Side-chain requirements for an antibody Fv against a Micromonospora PE family protein

A largely helical surface that mixes leucines with charged and amide side chains poses a double problem: a binder must cover the nonpolar patches while leaving the polar groups either paired or open to water. Such a site on a PE family protein from Micromonospora was examined through a ranked series of antibody Fv variants. All structures and outcomes were computed, and none was measured.

Target sequence: MTEQSVLANLGQFEWDSTESVSYEVAIEAVSQAVAAITPLIATARQQDNDAAVAELINLRKQCIAARNELRPTDHQAIADATQHYRNLAEQLGRRAA

Starting Fv: VH: QVQLVQSGAEVKKPGASVKVSCKASGYTFKRHNINWMRQAPGQGLEWMGWINPNSGATTYADKFQGRVTFTLDTSISTAYMELSRLRSDDTAVYYCARLVSKVIFFFDYWGQGTLVTVSS VL: DVVMTQSPLSLPVTLGQPASISCRSSQSFLDGNGNAYIHWYLQKPGQSPQLLIYLVFALYSGVPDRFSGSGSGTDFTLKISRVEAEDVGVYYCMQDQKEPATFGQGTKLEIK

This is the structural model for those sequences.
């Protein structure tokens, strides 16, 4: 096995492992935003705010869809999702408090 | 079907006041803040503030503080915006809009707009 | 006040072609991260504004998926993948994280 072949294989595994870590960070950021939305839906229902219920469900659905569409190889989407969904989770939590 | 219906167009002289009404229907009036915006001819939107129909609490943008007053008549699900000491640059279409919630801060329903013209 | 600056202010587009509208905030909105919390409205000719996109990227119910929103920090973008005749109007971005809530100047999209 040549040094180039070993490096290519290690690069592939390290690339997949590195992408897997970055990917998992982004997936977790989206999952935290989804988790922050769920109690807000319950609060909106207690307040009989049908419009807020509908749009919070819509928001959660779109967050879940975005999570499902993320790919480990799309580095810009991963970076964007990590930053955006951490901020979303924090803002939803702050505004609910 | 949620509706916000505003009062008709008004023509005022400088120094006068105007009071625009916004009658809500199709939802529980007290559960949604009413925001007020205006749009001068050929210009963009400008936020003026909001009123909470449940508590009566208000916030006014600094630009309008001291000249604008938001009030309510909850028995007829109506919000009012009064702007005093009018000047020509207050000529605009004035909008009321319903806030969906404090958490997802956007306006899902808007009134049709009320043109206020201030001319000498 | 937070100034929201839109670009371009006038956007003539050929039917069926993509369009892109930029929105920049004068300051970071962060308690920690630097991201604006912005929404996009469309005001069609002779109508009141209507919500298109909220929280940077989320489509309002009933808005077609040819609209998309993105951005972070101080820079945000609305895109239309294929412009249709019904998309004509003035597009506004809005921030709500710092009082007063402020709108961009608007971008007039028209068919050339």
């Amino acid at each position: 096995m040549t040094e180039q072949s070993v490096l290519a294989n290690l690069g592939q595994f390290e690339w997949d492992s590195t992408e897997s870590v970055s990917y998992e960070v982004a997936i977790e950021a989206v999952s935290q935003a989804v988790a922050a939305i769920t109690p807000l839906i319950a609060t909106a229902r207690q307040q009989d705010n049908d419009a807020a219920v509908a749009e919070l469900i819509n928001l959660r659905k779109q967050c879940i869809a975005a999570r499902n569409e993320l790919r480990p190889t799309d580095h810009q989407a991963i970076a964007d999702a990590t930053q955006h969904y951490r901020n979303l989770a924090e803002q939803l939590g702050r505004r609910a408090a | 079907q949620v509706q916000l219906v505003q009062s008709g167009a008004e023509v005022k002289k400088p120094g006068a006041s105007v009071k625009v009404s916004c009658k809500a229907s199709g939802y529980t009036f007290k559960r949604h803040n009413i925001n007020w915006m205006r749009q001068a001819p050929g210009q963009g939107l400008e936020w003026m503030g909001w009123i909470n129909p449940n508590s009566g609490a208000t916030t006014y943008a600094d630009k309008f503080q001291g000249r604008v007053t938001f009030t309510l008549d909850t028995s007829i699900s109506t919000a009012y915006m009064e702007l005093s000491r009018l000047r020509s640059d207050d000529t605009a279409v004035y909008y009321c809009a319903r806030l969906v919630s404090k958490v997802i801060f956007f306006f899902d329903y808007w009134g049709q707009g009320t043109l206020v013209t201030v001319s000498s | 006040d937070v100034v929201m600056t839109q670009s371009p202010l006038s956007l003539p587009v050929t039917l069926g072609q993509p369009a892109s509208i930029s929105c920049r905030s004068s300051q970071s909105f962060l308690d920690g991260n630097g991201n604006a919390y912005i929404h996009w409205y469309l005001q069609k000719p002779g109508q009141s504004p209507q919500l298109l996109i909220y929280l940077v990227f989320a489509l309002y119910s009933g808005v077609p998926d040819r609209f998309s929103g993105s951005g972070s920090g101080t820079d945000f973008t609305l895109k239309i993948s294929r412009v249709e005749a019904e998309d004509v109007g003035v597009y506004y971005c809005m921030q709500d994280q710092k009082e007063p809530a402020t709108f961009g100047q608007g971008t007039k999209l028209e068919i050339k």

The prefixes H: and L: mark the binder's heavy and light chains, and target residues have no prefix. Numbering is sequential along each chain. Each mutation was made in, and compared with, the working design, meaning the best design up to that round.

Round 1. L:A58L enlarged a CDR-L2 alanine that lay at the edge of contact with L59 and Q62. The variant showed greatly reduced predicted binding. It could not be placed reliably on the target, possibly because leucine needed more room than this position offered.

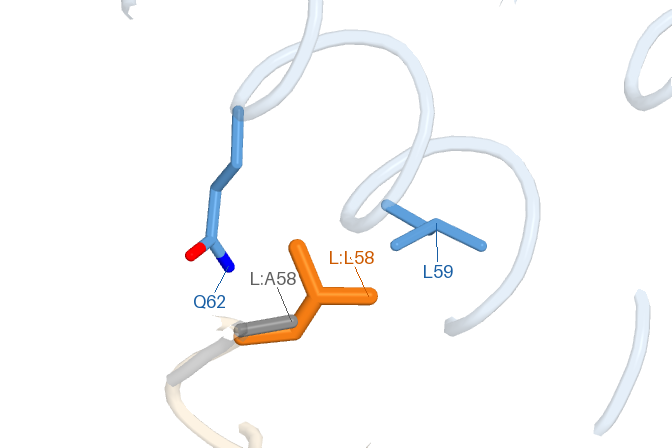
L:A58L near L59 and Q62, with the old side chain gray, the new one orange and target residues blue. In every panel, a dashed line is a polar contact in that particular model; the discussion ignores those that don't recur across predictions.

Round 2. H:I104H replaced a CDR-H3 isoleucine that rested against L56. The binder's modelled hold was far weaker. No dependable binding geometry emerged, and the polar imidazole was probably a poor partner for the target leucine.

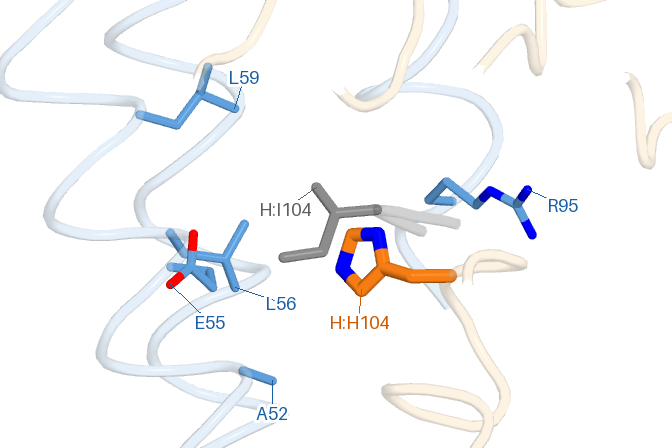
H:I104H with A52, E55, L56, L59 and R95.

Round 3. H:V103S altered the neighbouring valine, which lay against R95. The variant was predicted to lose much of its affinity. Its contacts could not be assigned, but serine presumably lacked the nonpolar bulk to cover the arginine's aliphatic stem.

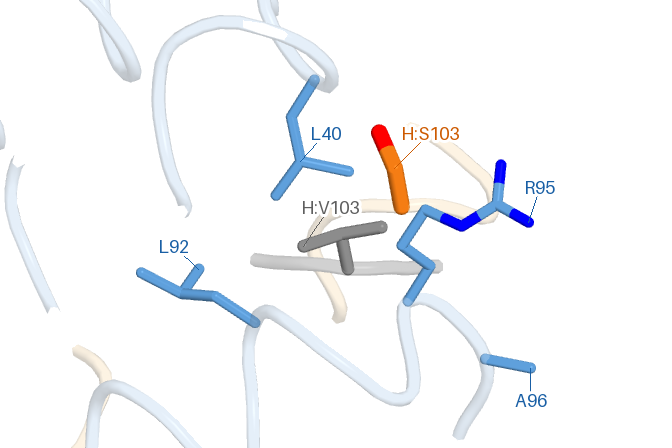
H:V103S with L40, L92, R95 and A96.

Round 4. L:Y54I replaced a framework tyrosine that touched L59 and hydrogen-bonded to N58 and to both the side chain and backbone of E55. Once it was made, the binder was expected to grip far more loosely than the working design. The complex was poorly defined, plausibly because isoleucine could supply none of those hydrogen bonds.

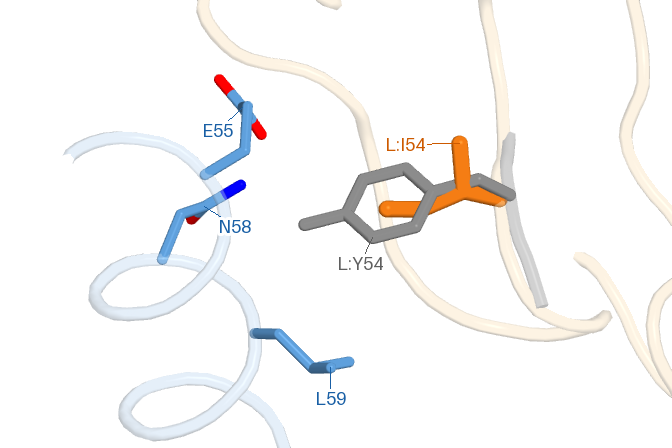
L:Y54I with E55, N58 and L59.

Round 5. H:R98M removed the charge from an arginine at the base of CDR-H3 that only grazed A51. The computed hold loosened sharply, and the binder's placement became uncertain. So slight a contact did not explain the loss, although the arginine may have supported the loop's shape.

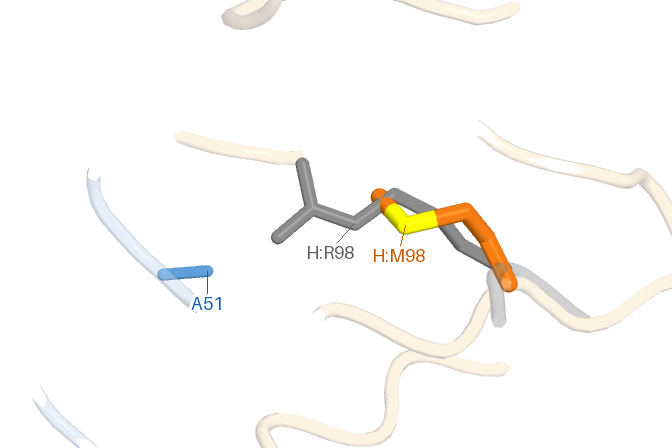
H:R98M beside A51.

Round 6. H:S101G removed a CDR-H3 side chain in marginal contact with N49 and A52. The variant showed reduced predicted binding. Glycine only brushed N49, and packing was lost between L:Y37 and L88, L:L55 and L59, and L:V56 and H84. A more flexible loop may have shifted the seating of the whole Fv.

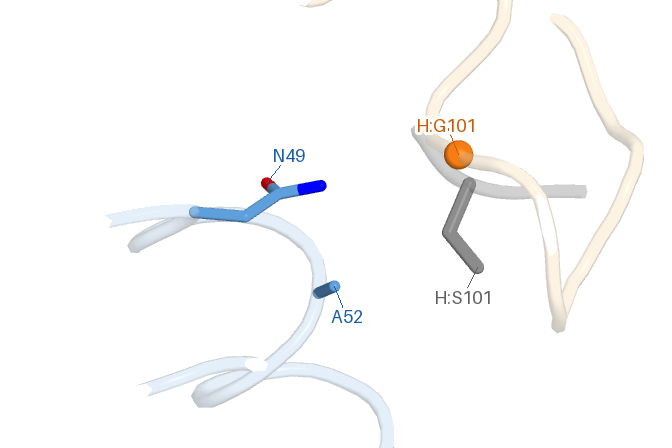
H:S101G with N49 and A52.

Round 7. H:H32S shortened a CDR-H1 histidine that just reached N49. The modelled hold was much weaker, with no trustworthy bound arrangement. Target contacts did not account for this, though the ring may have braced the heavy-chain loops. The starting Fv therefore remained the working design.

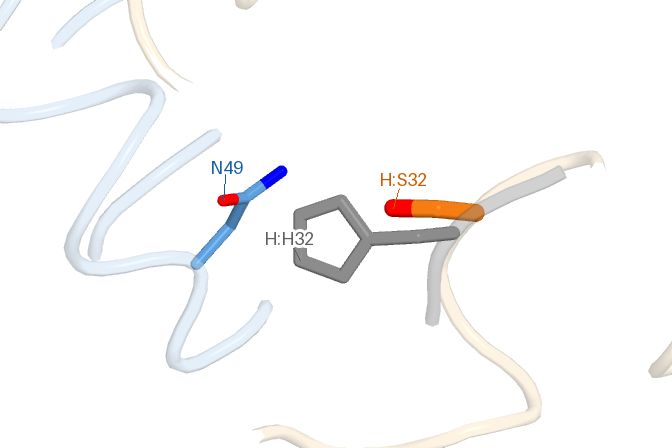
H:H32S beside N49.

Round 8. L:D96Y replaced a CDR-L3 aspartate that formed a salt bridge with R95. The variant gained predicted affinity and became the working design. Tyrosine made no persistent target contact, but L:A36 now met Q91 and L:S72 met Q83. Meanwhile, H:V100, H:I104 and L:Y37 lost their packing against A52, L56 and L88, respectively. These mixed changes suggested a repositioned binder without clearly explaining the gain.

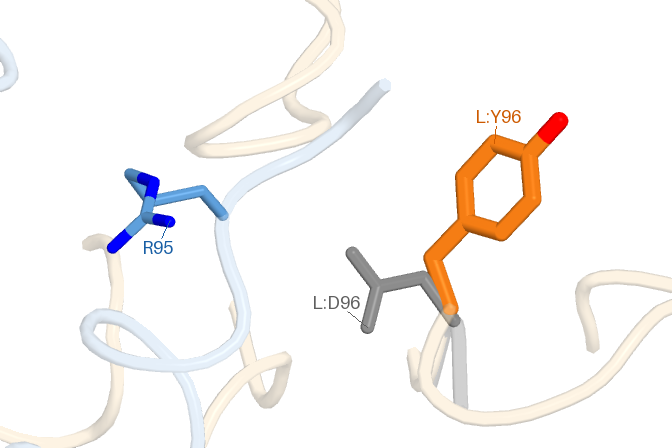
L:D96Y beside R95.

Round 9. H:R31N changed a CDR-H1 arginine that hydrogen-bonded to the Q47 backbone and formed a salt bridge with D48. The binder was then expected to grip more tightly, and the mutation was carried forward. Asparagine kept the backbone bond without the ion pair. Exposed salt bridges often contribute little, and the shorter side chain may have cost less to immobilize.

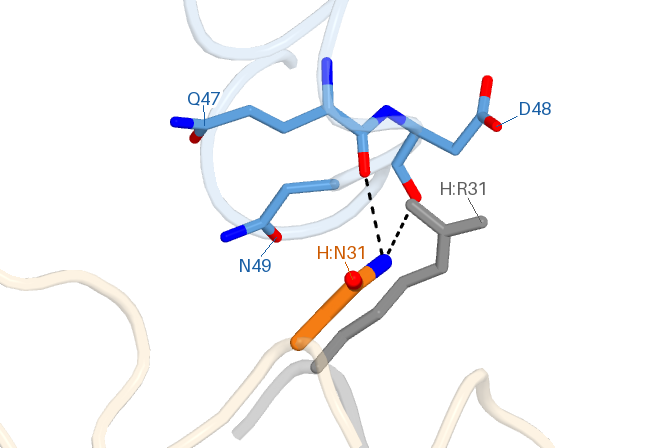
H:R31N with Q47, D48 and N49.

Round 10. H:I104L moved the branch point of a side chain that by now only skimmed E55 and L56. The computed hold tightened, and the mutation was retained. Leucine settled against L56. Together with the histidine result, this suggested a preference for an aliphatic group, best branched farther from the backbone.

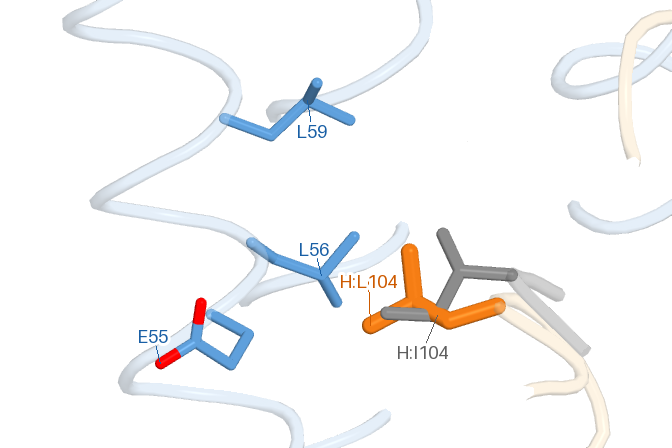
H:I104L with E55, L56 and L59.

Round 11. H:K30T replaced a CDR-H1 lysine that had no lasting contact with the target. The variant showed essentially unchanged predicted binding and was not kept. Threonine also found no partner, as would be expected outside the interface.

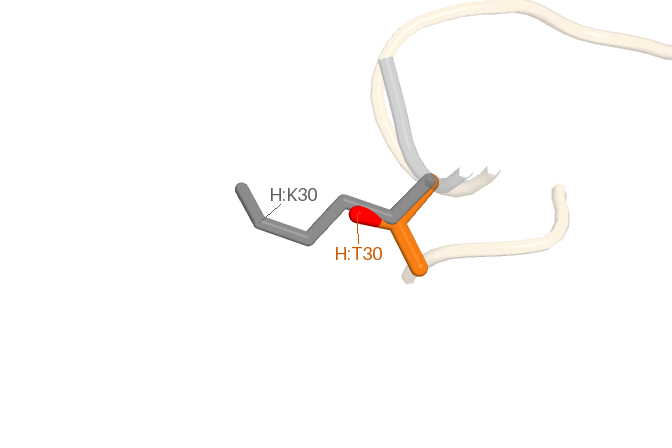
H:K30T, with no target residue close enough to draw.

Round 12. L:D31Y put an aromatic ring in place of a CDR-L1 aspartate that did not consistently engage the target. The modelled hold was about the same, and aspartate stayed. Tyrosine was likewise unengaged and probably faced solvent.

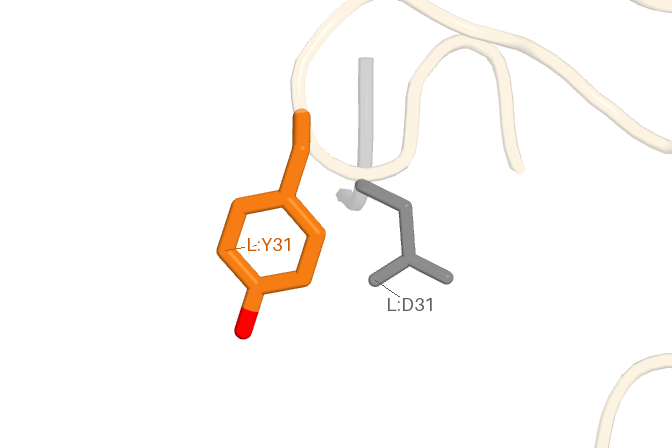
L:D31Y, with no target residue within drawing range.

Round 13. H:F105A removed a CDR-H3 ring that lay against R95. The variant gained predicted affinity and became the working design. Alanine scarcely reached R95, but the backbones of H:K102 and L:Y96 now hydrogen-bonded to that residue, and H:V103 moved its packing from R95 to A96. L:Y37 lost a hydrogen bond to R95, and L:S72 left Q83. Removing the ring may have let R95 approach the binder's main chain.

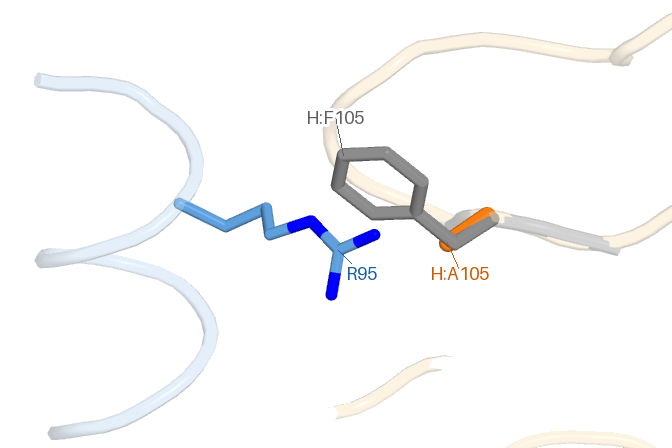
H:F105A beside R95.

Round 14. L:Y37Q replaced a CDR-L1 tyrosine that lay across Q91 and R95. Once it was made, the binder was expected to grip more loosely, so tyrosine was retained. Glutamine hydrogen-bonded to R95, but H:V103 slipped from A96 back to R95, and the backbone bonds from H:K102 to R95 and L:G34 to N87 disappeared. The ring probably helped to organize these surrounding contacts.

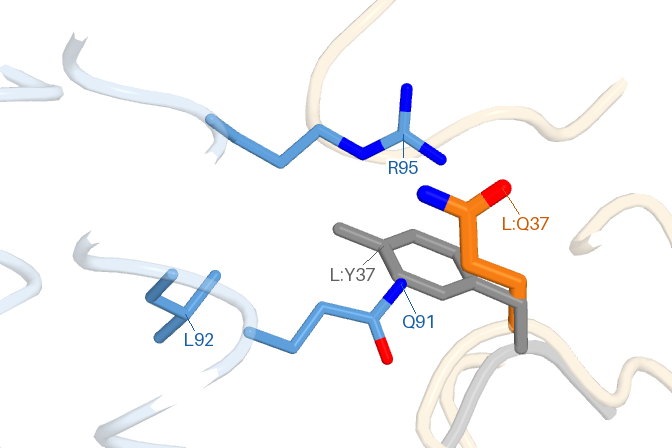
L:Y37Q with Q91, L92 and R95.

Round 15. L:A36S added a hydroxyl to a CDR-L1 alanine touching Q91. The computed hold was practically unchanged, and the mutation was set aside. Serine kept that contact, while L:F57 exchanged L88 for Q62. Either small residue apparently fitted.

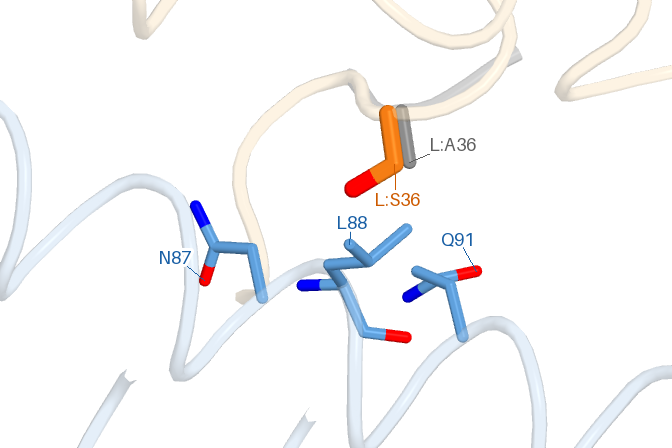
L:A36S with N87, L88 and Q91.

Round 16. L:D31H revisited the CDR-L1 aspartate, which in the current working design formed a salt bridge with R94. The variant showed similar predicted binding and was not adopted. Histidine made no stable contact, implying that this peripheral ion pair had contributed little.

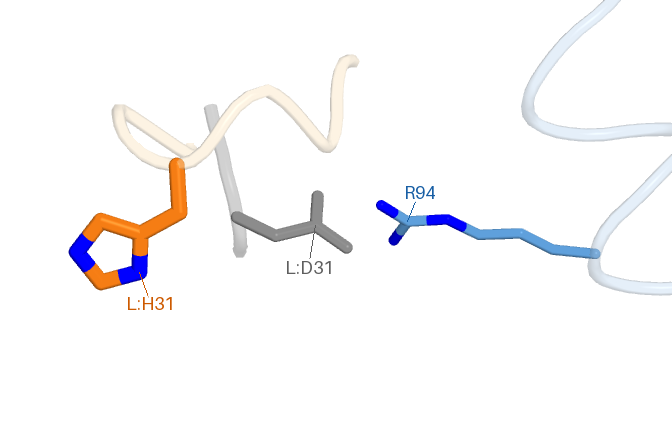
L:D31H beside R94.

Round 17. L:Y96F removed the hydroxyl from the tyrosine whose backbone hydrogen-bonded to R95. The modelled hold was about the same, and tyrosine stayed. Phenylalanine preserved the backbone bond, so the hydroxyl appeared dispensable.

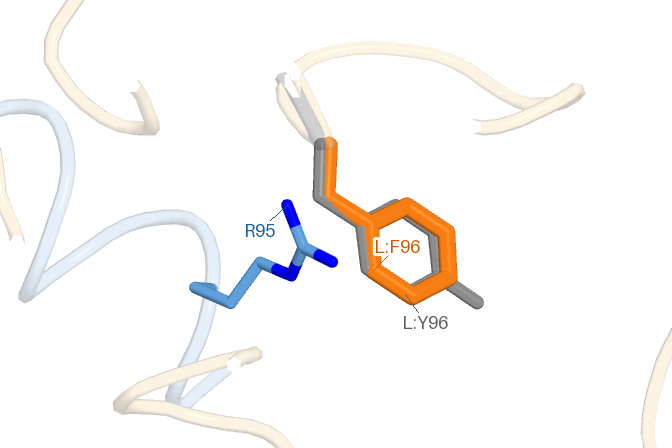
L:Y96F beside R95.

The best design overall was that of round 13, carrying H:R31N + H:I104L + H:F105A + L:D96Y. Its interface was confidently modelled, and its predicted binding was far better than that of the starting Fv.

Final Fv: VH: QVQLVQSGAEVKKPGASVKVSCKASGYTFKNHNINWMRQAPGQGLEWMGWINPNSGATTYADKFQGRVTFTLDTSISTAYMELSRLRSDDTAVYYCARLVSKVLAFFDYWGQGTLVTVSS VL: DVVMTQSPLSLPVTLGQPASISCRSSQSFLDGNGNAYIHWYLQKPGQSPQLLIYLVFALYSGVPDRFSGSGSGTDFTLKISRVEAEDVGVYYCMQYQKEPATFGQGTKLEIK

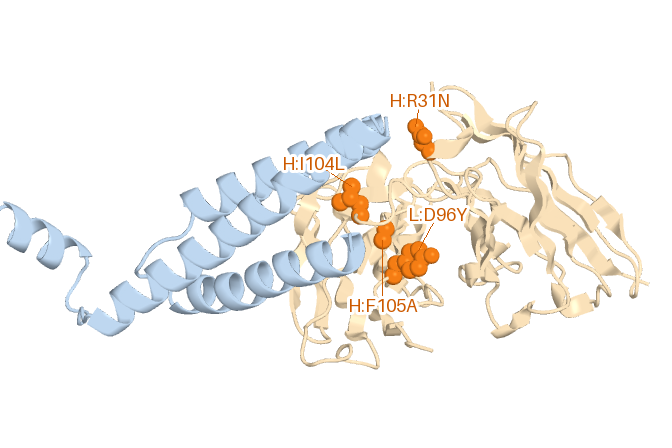
The final complex, with the target pale blue, the binder pale orange and side chains that differ from the start as orange spheres.

The predictions favored an interface carried by CDR-H3 and by the light chain around CDR-L2 and CDR-L1. At E55, N58 and Q62 they favored hydrogen-bonding partners, supplied by the tyrosine L:Y54, by L:S61 and by the backbone of L:L59. Alongside these, nonpolar residues from L:L55 to L:F57 covered L59, H84 and L88, and L:A58 was better left small. In CDR-H3, aliphatic side chains were preferred, with H:V103 against L40, L92 and A96, and H:L104 against L56.

Around R95, the models favored an aromatic ring at L:Y37, a small residue at H:A105 and backbone hydrogen bonds, with tyrosine or phenylalanine at L:96. Near Q47 and D48, the short amide of H:N31 was preferred to arginine. Charge pairing alone was a poor guide, since the salt bridges to D48, R94 and R95 could each be given up without a net predicted cost. The predictions argued against polar replacements at H:103 and H:104, against removing the rings of L:Y37 and L:Y54, and against treating H:H32, H:R98 and H:S101 as expendable merely because their target contacts were slight.